Target, Maker140 from Drosophila busckii: MHRKMKSIVVIWLMCFALWALAEDTATTTNTDETDKYVLYNFVKANWFRAQAICASQNYTLISIPTYKVNEEINTYLLNSTEIIDEPIWASGSNLANVNRWSWYSTGATFTFRRFSSPPGTAPRCVAHNGLTGDWTALSCTSERYFMCEKRC

Starting binder, a 74-residue minibinder: DKIEEYVAKAVKELKEMIESGEYSAEEVALAAKRLKLQLNVYDRLMLKKAGGGSHSHHHVHEAREELLERILRE

Structure prediction before any mutation:
């Protein structure tokens, strides 16, 4: 009994330590990550139209090339005043070649992946789940909220 | 509730990341930050259900603690 209680306390201390480190990291780097994104949470569009809407503002649909960028997007969406509990469009797709996933905002082939399940070989587009940080490969004609990123 | 499932998944992922030792400290810190944010979302949703009074904040804190205890027990 006392051994199991000690193990639980150690787990809580590890979680608190990691929590404090995450807090310090967020505080140190703070703020600028939200300035580069524009969330369209008031209109739904298919993937093609979402790309065009971003482009009309001289933006692009978001690309998610690394774990760090994925967590930046997670932070933005989880801090949003309105919770979106469905995936939102990003620029990833295999439409040009079903065997090759790429970010259409940059042209880069995927090296980092966060699909919640294998995406298969059907022609699809990438949607990001802001509550989990995972991706879903969805029909590109499906209408969804979306997020743009500003170009430098 | 979907947010409870997402919190449980995030806790298990963080635990596996720490135990495996295959992840950098930065990667672990980012995962911990995401879990903290997911718990903030959980609190906001539970507070909304409770109607937003001072008693509601106490109830929300209890609910979050019970959720985490349940997840860590499994």
């Amino acid at each position: 009994m006392h051994r199991k209680m000690k193990s639980i306390v150690v787990i809580w201390l590890m979680c608190f330590a990691l929590w404090a480190l995450a807090e310090d990291t967020a505080t140190t780097t703070n703020t600028d990550e939200t300035d580069k994104y524009v969330l369209y949470n008031f209109v739904k569009a298919n993937w093609f139209r979402a790309q065009a809407i971003c482009a009309s503002q001289n933006y692009t649909l978001i690309s998610i090339p690394t774990y760090k960028v994925n967590e930046e997007i997670n932070t933005y969406l989880l801090n949003s005043t309105e919770i979106i509990d469905e995936p939102i469009w990003a620029s990833g797709s295999n439409l040009a070649n079903v065997n090759r996933w790429s970010w259409y905002s940059t042209g880069a082939t995927f090296t980092f992946r966060r699909f919640s399940s294998p995406p298969g070989t059907a022609p699809r587009c990438v949607a990001h789940n802001g509550l989990t940080g995972d991706w879903t490969a969805l029909s590109c004609t499906s209408e969804r909220y979306f997020m743009c990123e500003k170009r430098c | 509730d979907k947010i409870e499932e997402y919190v449980a998944k995030a806790v298990k992922e963080l635990k596996e990341m720490i135990e495996s030792g295959e992840y950098s400290a930065e990667e672990v810190a980012l995962a911990a930050k995401r879990l903290k944010l997911q718990l903030n979302v959980y609190d906001r949703l539970m507070l909304k259900k409770a109607g937003g009074g001072s008693h509601s904040h106490h109830h929300v804190h209890e609910a979050r603690e019970e959720l985490l205890e349940r997840i860590l027990r499994e």

The site combines a helical stretch of the target (Y67, K68, E71, N74, T75, L78, N79), loop residues including S80, T81, I83, R114, L131 and T132, and strand residues N129 and D134. Binder helix 2 runs from target Y67 to I83, while helix 1 meets R114, L131, T132 and D134. All structures, gains, losses and ties here are computed, not measured. Substitutions are in the binder, and each trial is compared with the parent sequence, the best design so far.

Trial 1 makes V7I at a helix 1 position with no stable target contact. The change increases predicted affinity and is kept. I7 also stays off the target, so contacts do not explain the gain; isoleucine may suit the helix better.

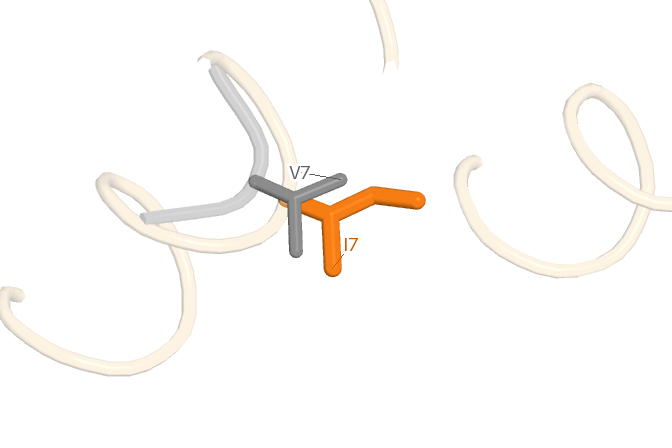
V7I, with the old side chain gray and the new one orange; target residues, blue in close-ups, are too distant to appear. Throughout, dashed lines are the polar contacts of just the one model drawn; a bond that most other predictions lack is treated as absent in the text.

Trial 2 is Y6T/R34F/K36Y. Y6 rests on target L131 and T132, R34 meets N74 and forms a salt bridge with E71, and K36 touches L21. Predicted binding strength shrinks sharply. The complex cannot be modelled reliably, but phenylalanine could not keep the salt bridge, one plausible cost.

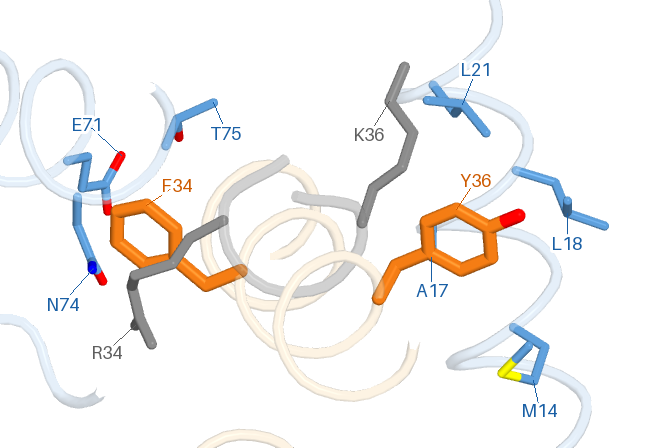
R34F and K36Y with target L21, E71 and N74.

Trial 3 is E13L/L30H/Q38R. E13 pairs with target R114, L30 lies against Y67, K68 and E71, and Q38 touches L78 and hydrogen-bonds to the L131 backbone. Affinity prediction: a steep decline from the parent sequence. Binder placement is uncertain, and disturbing any of these contacts could be responsible.

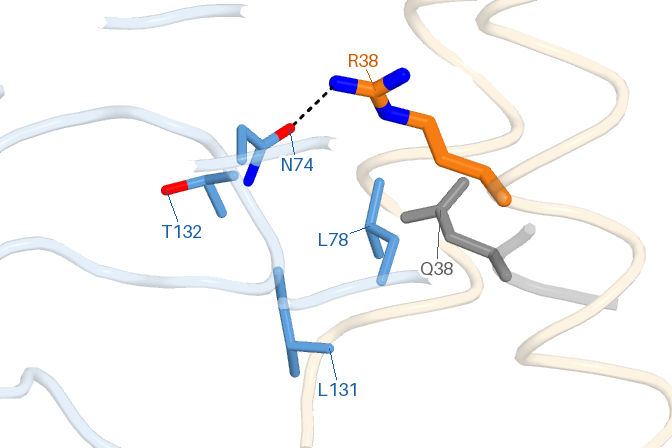
Q38R with target N74, L78, L131 and T132.

Trial 4, E27D/V41M, alters E27, which leans on target Y67, and V41, which sits against L78 and I83. The change decreases predicted affinity. No dependable arrangement emerges; aspartate may be too short, or methionine too long.

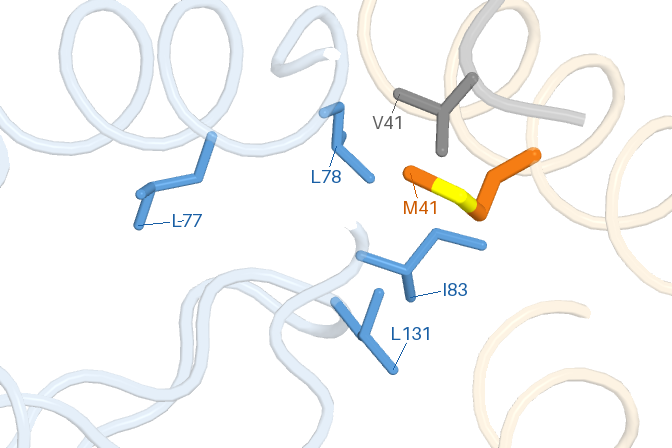
V41M with target L78, I83 and L131.

Trial 5 is K36A/M46Q, both in helix 2. K36 touches target L21, while M46 has no regular partner. Modelled binding strength grows, and both substitutions are kept. The binder shifts: A36 grazes target F16, binder R44 gains a hydrogen bond to the target T81 backbone, and binder I18 leaves target L13. A small, helix-favoring alanine may let helix 2 settle better, though M46Q could also contribute.

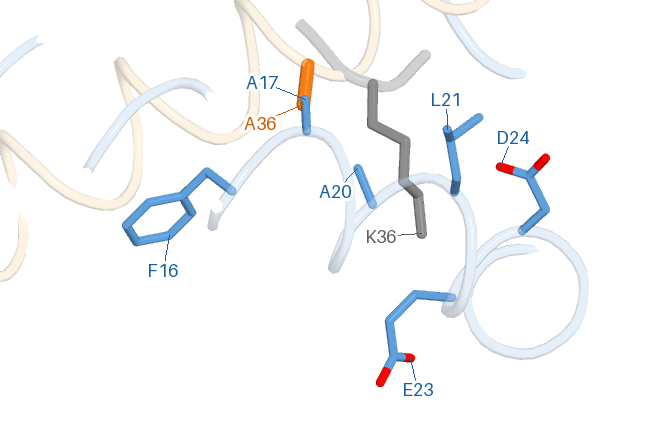
K36A with target F16, A20 and L21.

Trial 6 is V11I/A36E/Q38Y. V11 is off the interface, A36 grazes target F16, and Q38 bridges L78 and L131. Affinity prediction: a large decline. No reliable complex forms in the model, perhaps because tyrosine cannot reproduce glutamine's hydrogen bond or glutamate sits poorly near nonpolar residues.

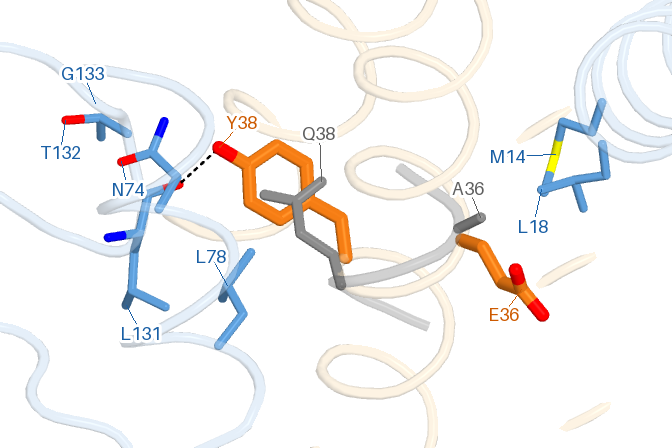
Q38Y and A36E with target L18, L78 and L131.

Trial 7, E22R/K33H, changes a loop residue without lasting target contact and a helix 2 lysine lying against target W19. Predicted affinity is essentially unaltered, so neither is kept. In a shifted complex, H33 brushes target L18 and T75, and binder A36 meets L18. These contacts may simply offset the lost one.

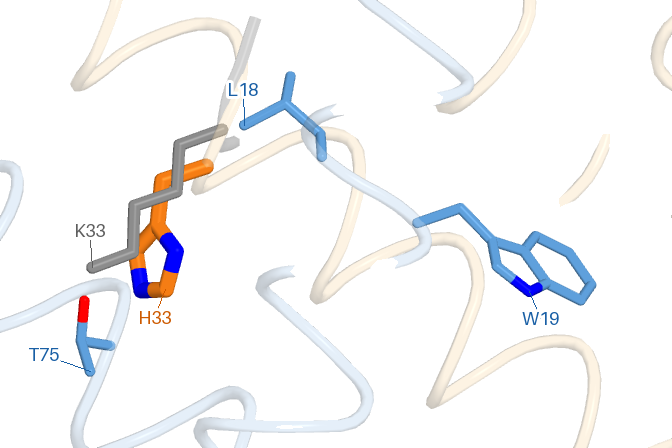
K33H with target L18, W19 and T75.

Trial 8 is E5R/A36E/L45Q. E5 has no stable partner, A36 grazes target F16, and L45 covers I83. Computed binding strength shrinks greatly. None of the new side chains holds a contact, and as the binder moves, its V41 loses target L78 and its R44 loses T81 and I83. Loosening this largely hydrophobic patch is a likely cause.

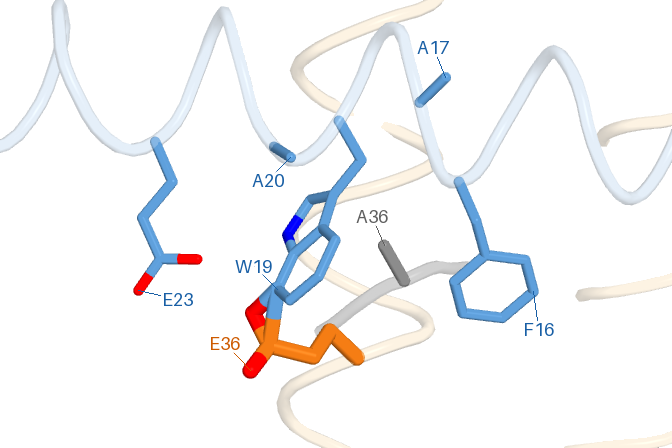
A36E with target F16, W19 and E23.

Trial 9 is E19Y/R34L. E19 touches target M5, and R34 engages E71 and N74. Affinity prediction: far below the parent sequence. The binding geometry is unresolved. As in trial 2, removing the positive charge facing target E71 is a suspect, though it is never tested alone.

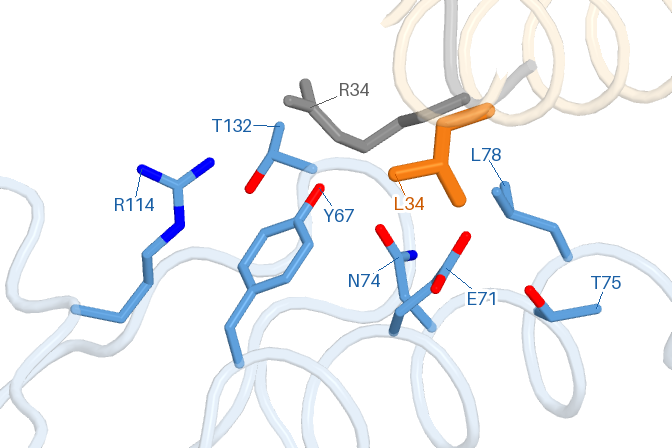
R34L with target E71, N74 and R114.

Trial 10 is A36Q/Q38Y/H55S. A36 skims target F16, Q38 contacts L78 and L131, and H55 in helix 3 is off the interface. The change greatly decreases predicted affinity. The model cannot place the binder with confidence; extra bulk at position 36 or 38 may obstruct helix 2.

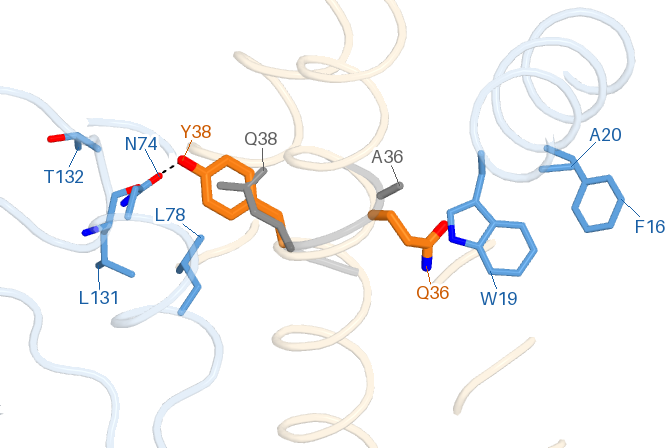
Q38Y and A36Q with target F16, L78 and L131.

Trial 11 is Y6R/L37S/L45I. Y6 covers target L131 and T132, L37 meets T75 and L78, and L45 meets I83. Expected binding strength shrinks steeply. New contacts cannot be assigned, but exchanging a ring for a charge and a leucine for a small polar group probably sacrifices hydrophobic burial.

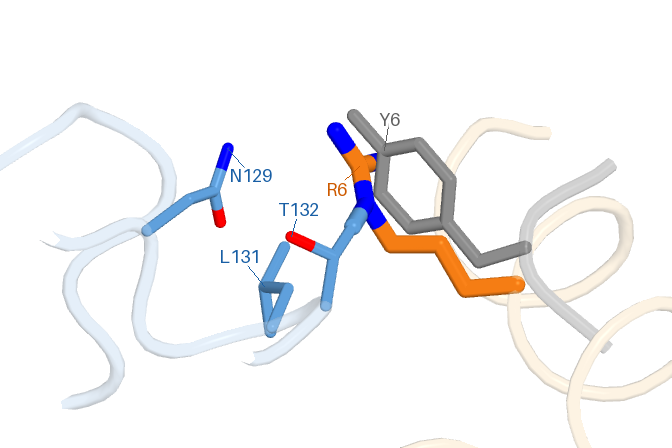
Y6R with target N129, L131 and T132.

Trial 12 is L37S/D43L/R64E. Of these, only L37 consistently touches the target, at T75 and L78. Affinity prediction: a large decline. S37 keeps target L78 but loses T75, and E64 brushes L18. Binder E27 loses a backbone hydrogen bond to target Y67, and binder L45 leaves I83. Serine may be too small to support the middle of helix 2, although the other substitutions could disturb the fold.

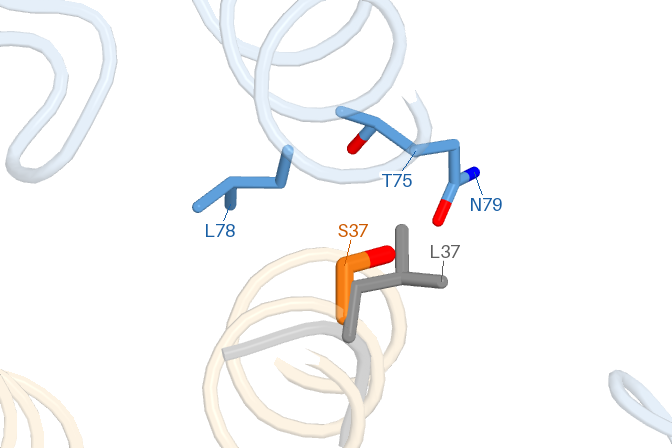
L37S with target T75, L78 and N79.

Trial 13 is E19L/L35Y/L39M. E19 touches target M5, L35 touches L13, and L39 has no regular partner. The change decreases modelled affinity. The binder shifts and none of the three holds a target contact, so the loss may reflect weaker packing against the target's N-terminal segment.

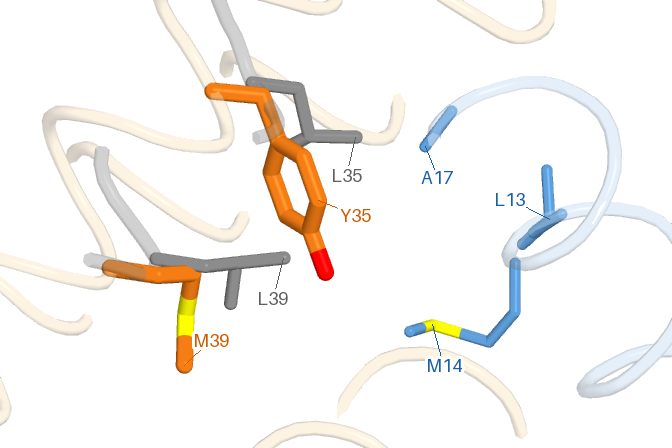
L35Y and L39M with target L13, M14 and A17.

Trial 14 is I3T/V41I/A63H. I3 skims target L131, V41 sits against L78 and I83, and A63 is off the interface. Predicted binding strength shrinks sharply. No trustworthy complex results. Position 41 may lack room for a larger residue, or the other substitutions may unsettle the binder's helices.

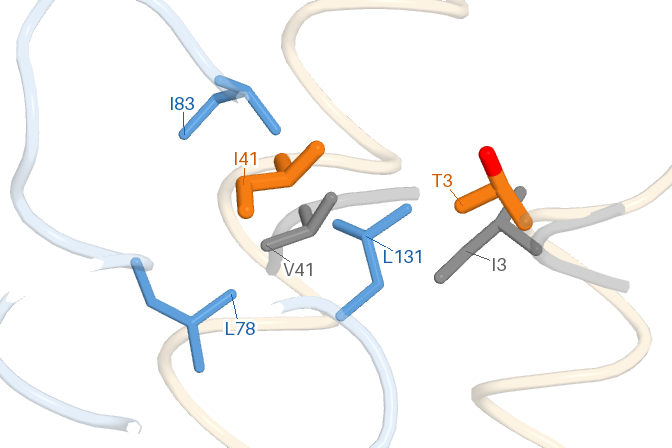
V41I and I3T with target L78, I83 and L131.

Trial 15, V41K/R64Y, replaces the same valine beside target L78 and I83, plus a helix 3 arginine without stable target contact. Affinity prediction: a steep decline. Placement is again uncertain; a long, charged lysine probably fits poorly between those hydrophobic residues.

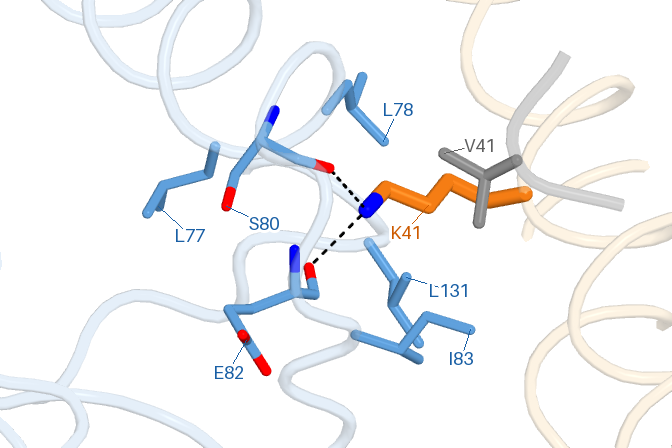
V41K with target L78, E82 and I83.

Trial 16 is E13W/R44M/R64V. E13 pairs with target R114, R44 touches I83 and hydrogen-bonds to the backbone of L78, S80 and T81, and R64 has no partner. The change strongly decreases computed affinity. The modelled complex is unreliable, but tryptophan offers no charge and methionine no side-chain hydrogen-bond donor, which could explain the drop.

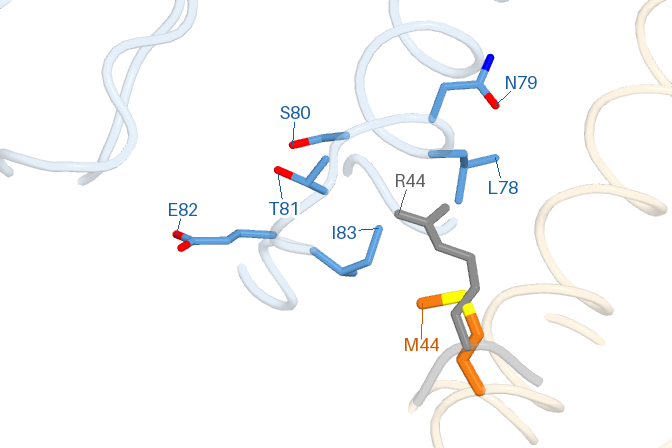
R44M with target L78, S80, T81 and I83.

Trial 17 is L37K/Q38Y. Both original residues touch target L78, with L37 also reaching T75 and Q38 the L131 backbone. Predicted binding strength shrinks greatly. The binder finds no well-defined position, possibly because charge and bulk disrupt the fit around target L78.

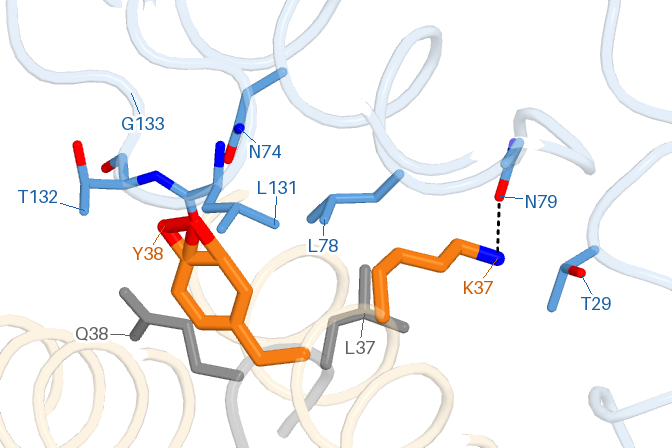
L37K and Q38Y with target N74, L78 and L131.

Trial 18 is A10T/K33H/E66R. K33 lies against target W19, while A10 in helix 1 and E66 in helix 3 lack lasting contacts. Affinity prediction: an improvement over the parent sequence, so all three are kept. The binder shifts, H33 brushes target T75, binder R44 loses its bond to T81, and T10 and R66 stay off the target. These contacts do not explain the gain. Since K33H with E22R is neutral in trial 7, A10T or E66R may help indirectly.

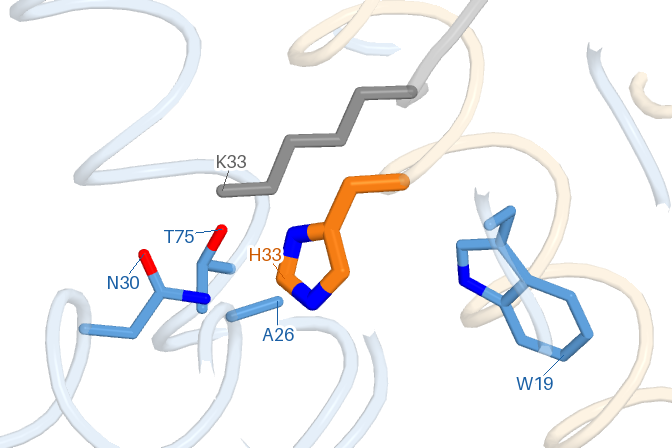
K33H with target W19 and T75.

The best design overall carries V7I/A10T/K33H/K36A/M46Q/E66R, has a confidently modelled interface, and is predicted to bind far better than the start: DKIEEYIAKTVKELKEMIESGEYSAEEVALAAHRLALQLNVYDRLQLKKAGGGSHSHHHVHEARERLLERILRE

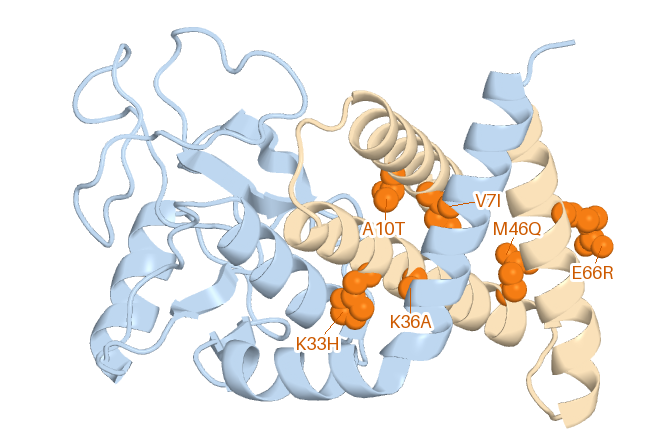
The final complex, with the target pale blue, the binder pale orange and side chains that differ from the start as orange spheres.

The predictions favor a binder whose helix 2 lays a nonpolar stripe along the target: L30 against Y67, K68 and E71, L37 against T75 and L78, and a compact V41 and L45 against I83. Polar residues complete it, with binder R34 pairing with target E71, Q38 bonding to the L131 backbone, R44 to the L78 and S80 backbone, E27 meeting Y67, and E26 pairing with K68. On helix 1, the aromatic Y6 covers target L131 and T132, while K9 and E13 complement target D134 and R114.

The predictions disfavor variants that remove the charge at binder positions 13, 34 or 44, make 37 polar, enlarge 38 or 41, or enlarge A36, although all these substitutions come in combinations and none can be blamed alone. The predicted gains come from leaving the central contacts intact and adjusting positions at the edge of the interface or away from it.